The target is a bacterial four-helix bundle protein.

Target sequence: MDLVEMVYRLTEELPASERWGLTSQMRKAAVSVPSNIAEGYGRKATGEYRHHLSIGRASLLELETQVILSQRLGYFRQGEVDAVLNQVQDISKMLSSLVSKLR

Starting binder sequence: SQWIRDALYLASKARDAFDRYVELKAEADGDDDEDEIEEALDEYYDYLRQAFGILNKHEPELGQRRLAILNA

Predicted complex (target, then binder):
């Protein structure tokens, strides 16, 4: 299951009052990750490719922080947080490795 | 847990700046908008670092790791 799908399912646990807050923010951050990876892959210049991968990695950290902190506020009652955080960690490792190879 | 809400607020400001970055990139026509695009992206990173700074103050292992990754 991809990260975006996981985040959309997880954010369904948020209250309706967060529809335009945390729900929207987490979903946008999740979408930014593959969007920037795809944007970077389409670039011919290595510097532009690395630039977009770095943006995607930052979006991933943004998402991870929002998930962890929202869990501490008690917003999530189901066990899908661990699955999302594991996927975030795996993608983060992959992006860091790829970014380091493009130097 | 006011520091948690403060960190989440800063992350929301980062996302607002990122949304502006995306809008500016989508509407860009040549190089005329590059300064505004770069400013929006800089603002995203600045708010994100501020959020991680609060996290680092209260949860050093989590904040330190995120700042290290962001700066790499």
């Amino acid at each position: 299951m991809d990260l975006v799908e996981m985040v959309y399912r997880l954010t369904e646990e948020l209250p309706a009052s967060e529809r335009w807050g945390l729900t929207s923010q987490m979903r946008k951050a999740a979408v930014s990750v593959p969007s920037n990876i795809a944007e970077g892959y389409g670039r011919k210049a290595t510097g532009e490719y690395r630039h977009h991968l770095s943006i995607g990695r930052a979006s991933l950290l943004e998402l991870e922080t929002q998930v962890i902190l929202s869990q501490r506020l008690g917003y999530f009652r189901q066990g899908e947080v661990d699955a999302v955080l594991n996927q975030v960690q795996d993608i983060s490792k992959m992006l860091s490795s790829l970014v380091s190879k493009l130097r | 847990s006011q520091w948690i809400r403060d960190a989440l607020y800063l992350a929301s400001k980062a996302r607002d700046a990122f949304d502006r970055y995306v809008e500016l990139k989508a509407e860009a026509d040549g190089d005329d908008d590059e300064d505004e695009i770069e400013e929006a992206l800089d603002e995203y990173y600045d708010y994100l670092r501020q959020a991680f700074g609060i996290l680092n103050k209260h949860e050093p292992e989590l904040g330190q790791r995120r700042l290290a990754i962001l700066n790499a």

All structures and binding outcomes here come from computational prediction, and none has been measured experimentally.

## Mutant 1: Y44→M

Y44→M is a probable impairment to binding. In the binder's second helix, Y44 lies against target A58 and E62, hydrogen-bonding to E62 and to the backbone of A58 and S59. Methionine only grazes A58. The lost polar contacts likely outweigh a new hydrogen bond from binder R15 to target S59.

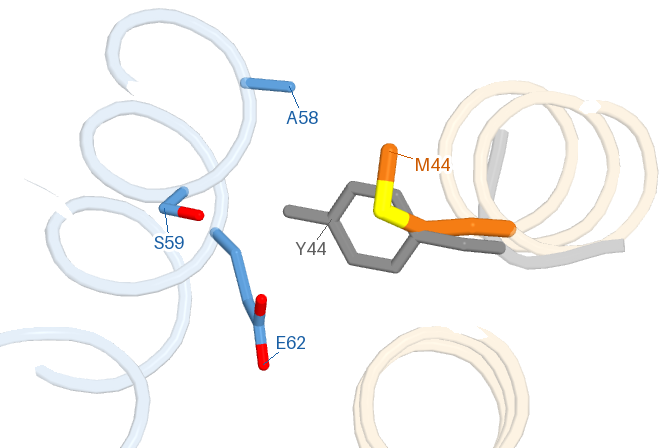
Y44→M beside target A58, S59 and E62, with the old side chain gray, the new one orange and target residues blue. These views use one predicted model apiece and draw its polar contacts as dashes; the description keeps to bonds found in a majority of the models.

## Mutant 2: Y44→R

The sequence containing Y44→R is predicted to bind more loosely than the best design so far, still the starting binder. Arginine forms a salt bridge with target E62 and hydrogen bonds to S59 and the I55 backbone, but binder R15 and F18 lose contact with target S32. Polar contacts alone apparently cannot replace tyrosine's fit.

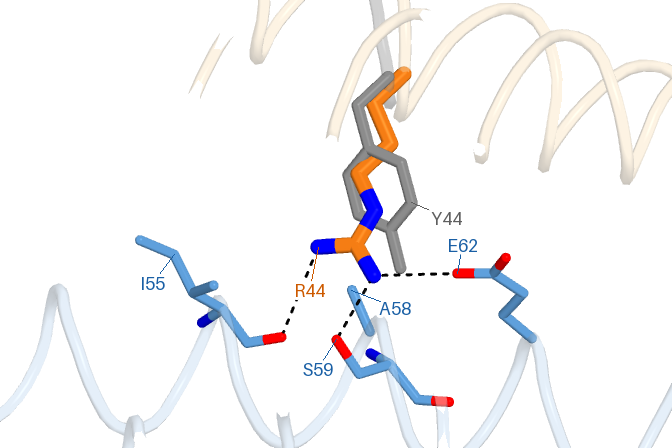
Y44→R with target I55, A58, S59 and E62.

## Mutant 3: R15→M

R15→M is a heavy loser for predicted binding. From the first helix, R15 runs along target Q25, K28 and A29, hydrogen-bonds to S32 and pairs with E62. Methionine keeps the packing but neither polar interaction, and binder Y44 also loses its bonds to target A58 and E62. Arginine's charged tip seems to organize this region.

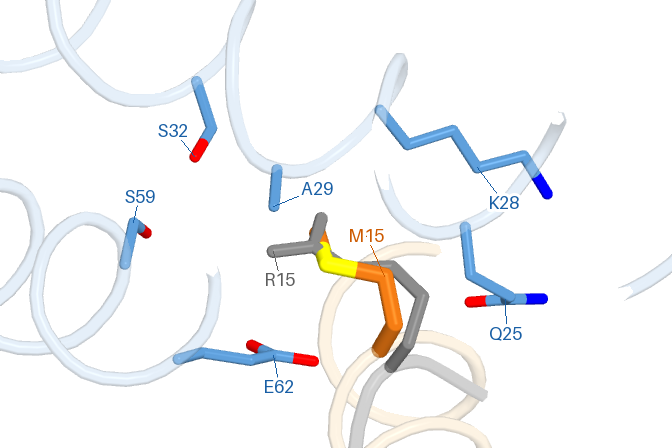
R15→M with target Q25, K28, A29, S32, S59 and E62.

## Mutant 4: R66→Q

With R66→Q, the binder's predicted hold tightens. In the third helix, R66 makes a salt bridge with target E64 and a hydrogen bond to T65. Glutamine hydrogen-bonds to both and to the L61 backbone, while binder L62 gains contact with target I68. The shorter amide may let this helix sit more snugly. The swap is carried forward.

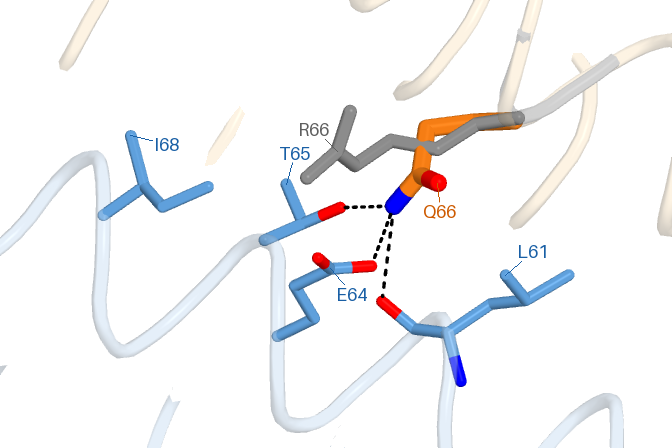
R66→Q with target L61, E64, T65 and I68.

## Mutant 5: R15→L

After R15→L, the binder is expected to hold on far more loosely than the best design so far. The mutant has no reliable modelled placement, so its contacts cannot be read. Leucine's inability to bond with target S32 or E62 is a plausible cause.

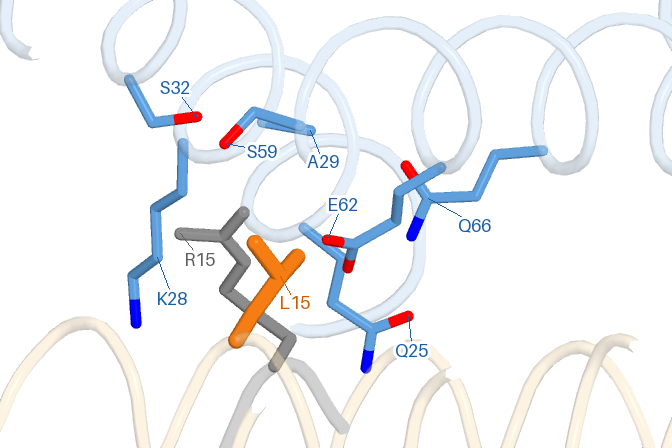
R15→L with target Q25, K28, A29, S32, S59, E62 and Q66.

## Mutant 6: A7→M

A7→M probably impairs binding. Alanine in the first helix just brushes target L69, whereas methionine rests against both L69 and T65. The added contact does not explain the setback, though the larger side chain may be hard to accommodate.

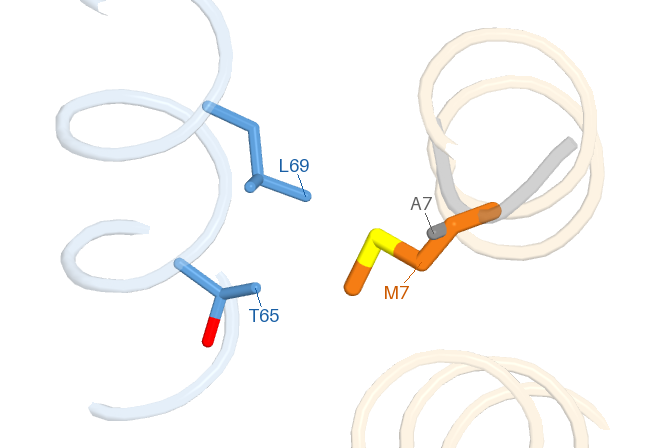
A7→M with target T65 and L69.

## Mutant 7: R15→K

The sequence containing R15→K binds far more loosely in the prediction. Lysine keeps the positive charge but contacts only target Q25, losing K28, A29, S32 and E62. Bridging S32 and E62 appears to require arginine's longer reach and broad guanidinium group.

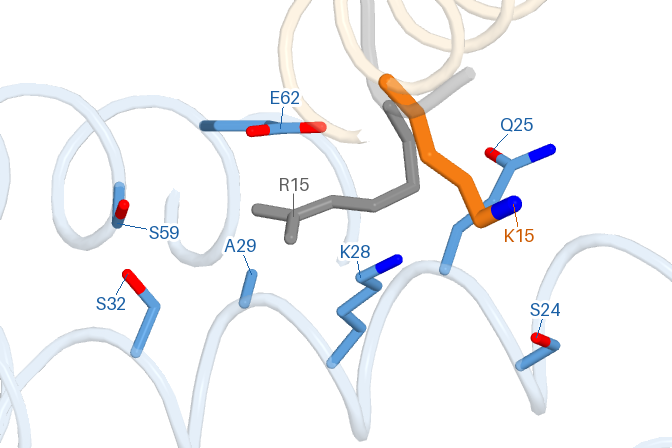
R15→K with target S24, Q25, K28, A29, S32, S59 and E62.

## Mutant 8: L41→F

L41→F comes out a loser for computed binding. Leucine in the second helix touches target I55, and phenylalanine extends to H51 as well. Elsewhere some contacts appear, while binder D19 loses packing with target K28 and binder L70 with target L61. The bulky ring may shift how the helices sit.

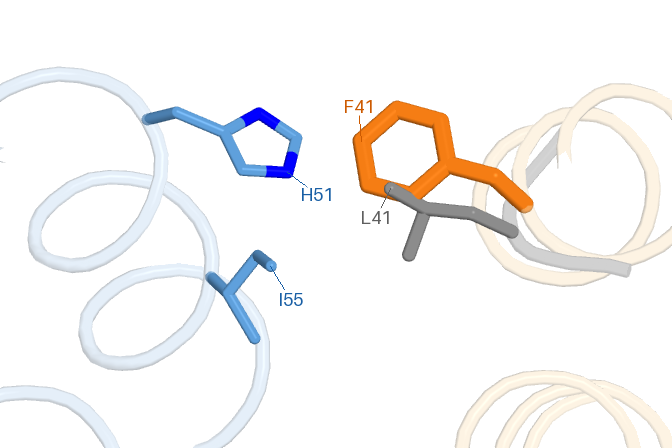
L41→F with target H51 and I55.

## Mutant 9: I69→Y

With I69→Y, the modelled hold loosens. Isoleucine in the third helix nestles against target R57 and L61. Tyrosine keeps L61 and a backbone hydrogen bond to R57, but trades the R57 packing for S92, and binder L70 loses target L61. A compact aliphatic side chain seems to fit better.

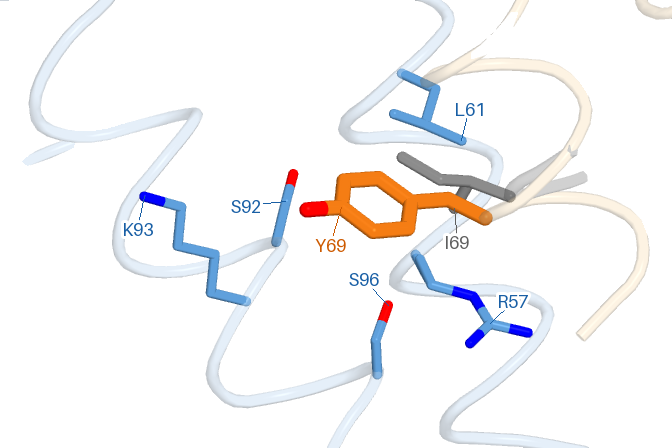
I69→Y with target R57, L61, S92, K93 and S96.

## Mutant 10: L70→V

After L70→V, the predicted grip is weaker than that of the best design so far. Leucine covers target A58 and L61, which the shorter valine scarcely reaches. Neighboring binder I69 also loses its backbone hydrogen bond to target R57, suggesting that leucine helps seat the third helix.

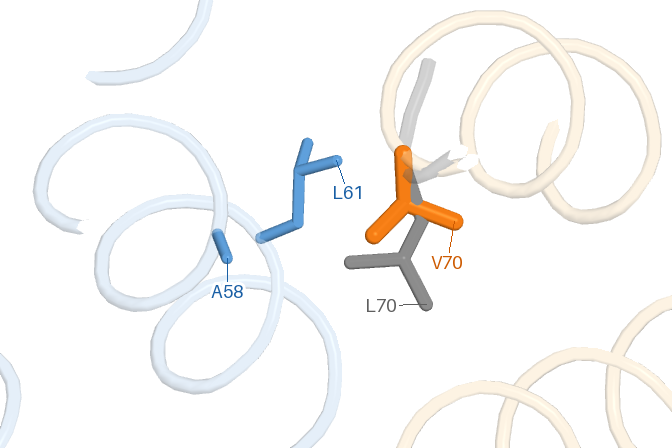
L70→V with target A58 and L61.

## Mutant 11: D19→E

D19→E is a probable wash for binding and is not kept. Aspartate in the first helix forms a salt bridge with target K28, while glutamate touches that lysine without the bridge. This ion pair appears to contribute little.

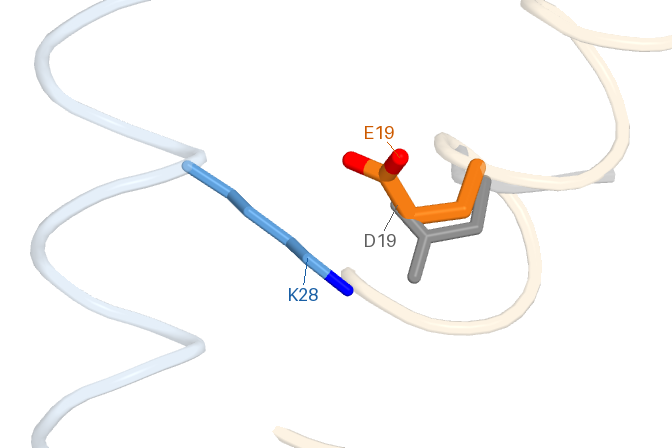
D19→E with target K28.

## Mutant 12: L48→I

The sequence containing L48→I is predicted to bind more loosely. Leucine in the second helix contacts target A58 and E62, but isoleucine keeps only E62, and binder L70 loses target L61. The isomers are equal in size, so the position of the branch likely matters.

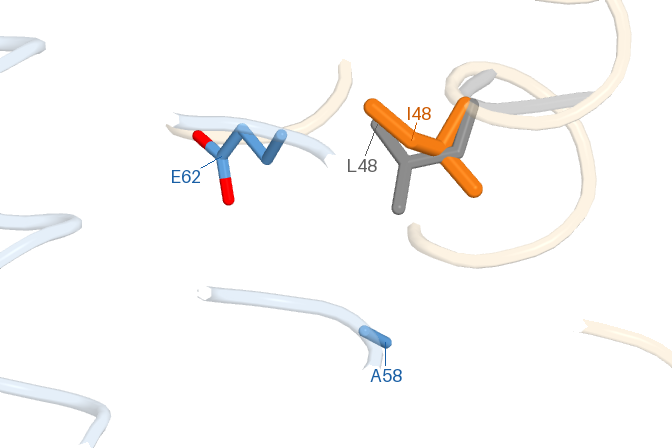
L48→I with target A58 and E62.

## Mutant 13: I4→L

I4→L is a loser for predicted binding. Early in the first helix, isoleucine meets target L69, R72 and L73. Leucine gives up L69, and binder L8 and L70 lose packing with target Q66 and L61, respectively. Isoleucine's shape seems better matched to this largely hydrophobic patch.

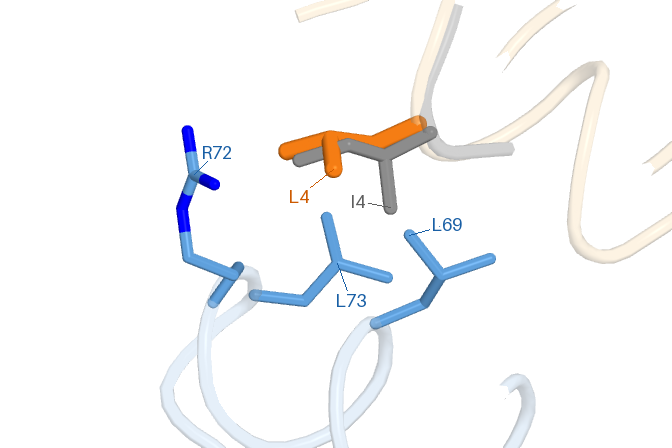
I4→L with target L69, R72 and L73.

## Mutant 14: R15→H

With R15→H, the computed hold loosens sharply. Histidine touches target Q25 and K28 but loses A29, S32 and E62. Short and mostly uncharged, it shares with methionine and lysine a failure to bridge S32 and E62, which probably accounts for the loss.

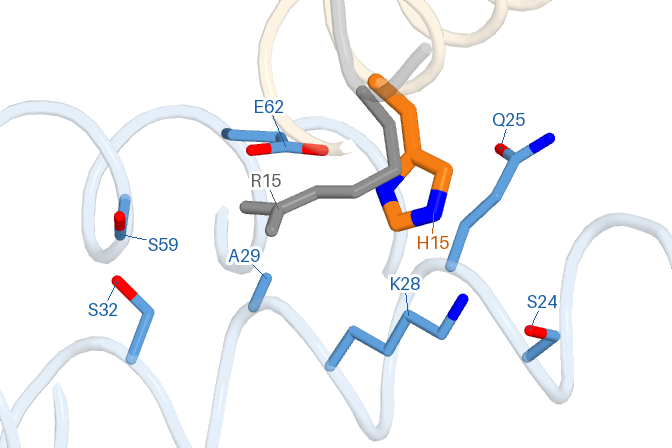
R15→H with target S24, Q25, K28, A29, S32, S59 and E62.

## Mutant 15: N56→K

After N56→K, the binder is predicted to hold on more tightly than the best design so far. Neither residue at this second-helix position makes a lasting target contact, so the contacts offer no explanation. Lysine's greater helix propensity or its charge might help indirectly. The swap is carried forward with R66→Q.

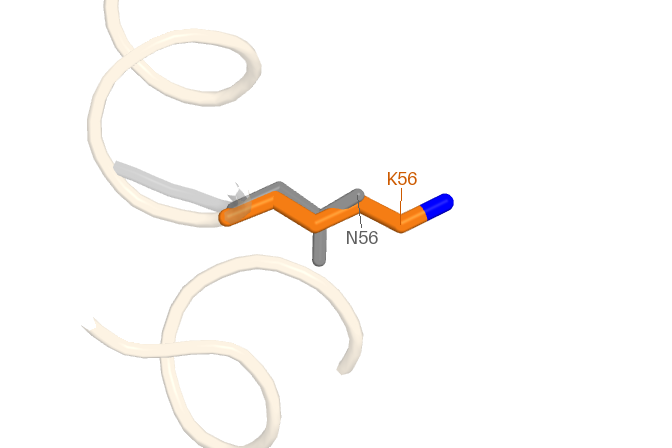
N56→K, with no target residue close enough to be drawn.

## Mutant 16: Y45→F

Y45→F probably makes no difference to binding and is not kept. Both rings lie against target A58 from the second helix, so tyrosine's hydroxyl appears dispensable here.

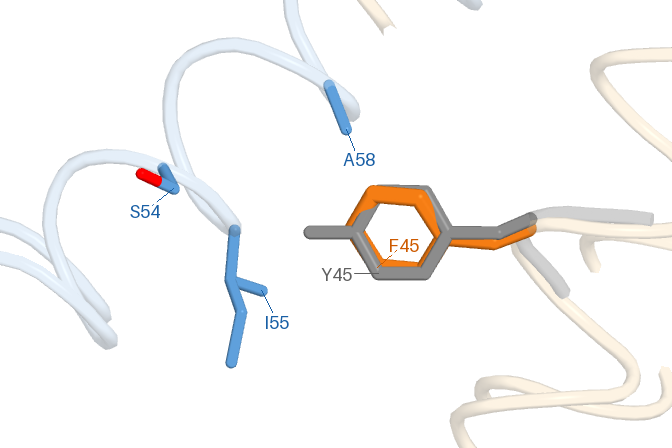
Y45→F with target S54, I55 and A58.

## Mutant 17: K25→R

The sequence containing K25→R binds with about the same predicted tightness. Lysine in the first helix sits near the like charge of target R43, whereas arginine forms a salt bridge with target E39. The contacts do not show why this more favorable pairing brings no gain. Lysine stays.

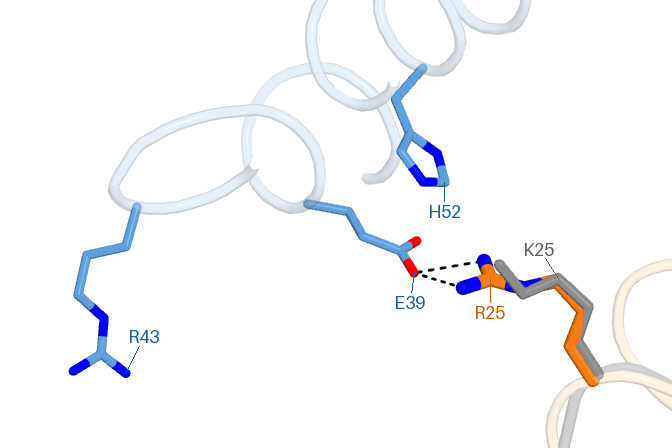
K25→R with target E39, R43 and H52.

## Mutant 18: Y45→M

Y45→M is neutral for modelled binding, and tyrosine stays. Methionine preserves the contact with target A58, as phenylalanine does. Nonpolar contact seems sufficient at this position, with or without a ring.

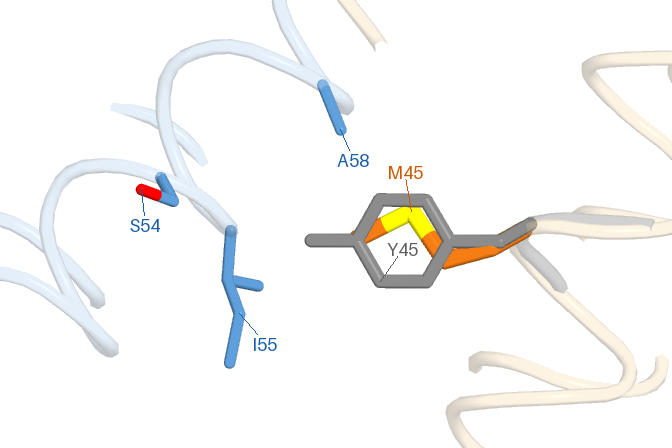
Y45→M with target S54, I55 and A58.

## Mutant 19: L41→E

With L41→E, the predicted hold is essentially unchanged, and the swap is not kept. Glutamate leaves target I55 and hydrogen-bonds to H51, while binder Y21 picks up contact with I55. These gains may offset the lost leucine packing. The position appears to tolerate a flexible polar side chain better than phenylalanine's bulk.

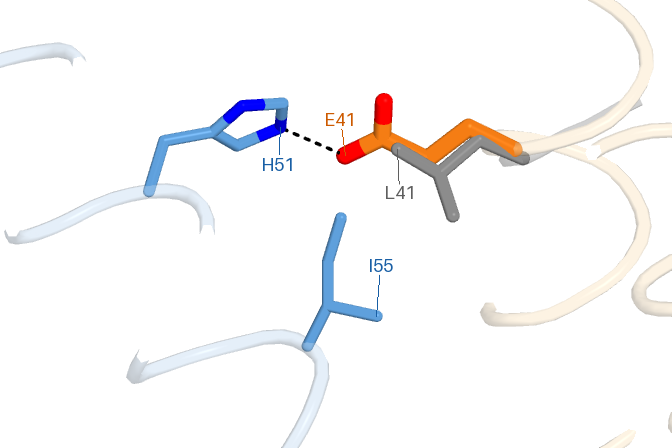
L41→E with target H51 and I55.

## Final design

The best design overall carries N56→K/R66→Q and is predicted to bind far better than the starting binder, with a confidently modelled interface.

Final binder sequence: SQWIRDALYLASKARDAFDRYVELKAEADGDDDEDEIEEALDEYYDYLRQAFGILKKHEPELGQRQLAILNA

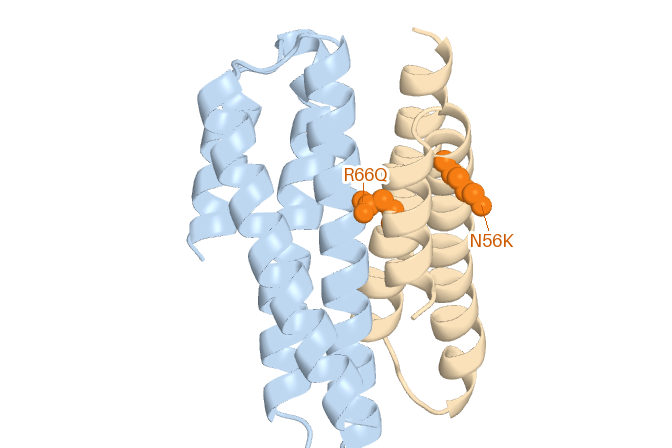
The final complex, with the target pale blue, the binder pale orange and the side chains that differ from the start as orange spheres.

## What the target wants from a binder

The predictions most strongly favor arginine at binder position 15, bridging target S32 and E62, and tyrosine at 44, bonding to E62 and the backbone of A58 and S59. Around this polar center, they favor closely fitted aliphatic binder residues: I4 against target L69 and L73, L48 against A58 and E62, I69 against R57 and L61, and L70 against A58 and L61. Glutamine is preferred to arginine at 66, facing target E64 and T65, and lysine to asparagine at 56, without steady target contact.

Other binder positions are more forgiving, with glutamate tolerated at 19 and 41, arginine at 25, and phenylalanine or methionine at 45. The predictions argue against replacing R15 or Y44, adding bulk at 7, 41 or 69, shortening L70, and interchanging leucine and isoleucine at 4 or 48. An added contact or salt bridge does not by itself predict tighter binding.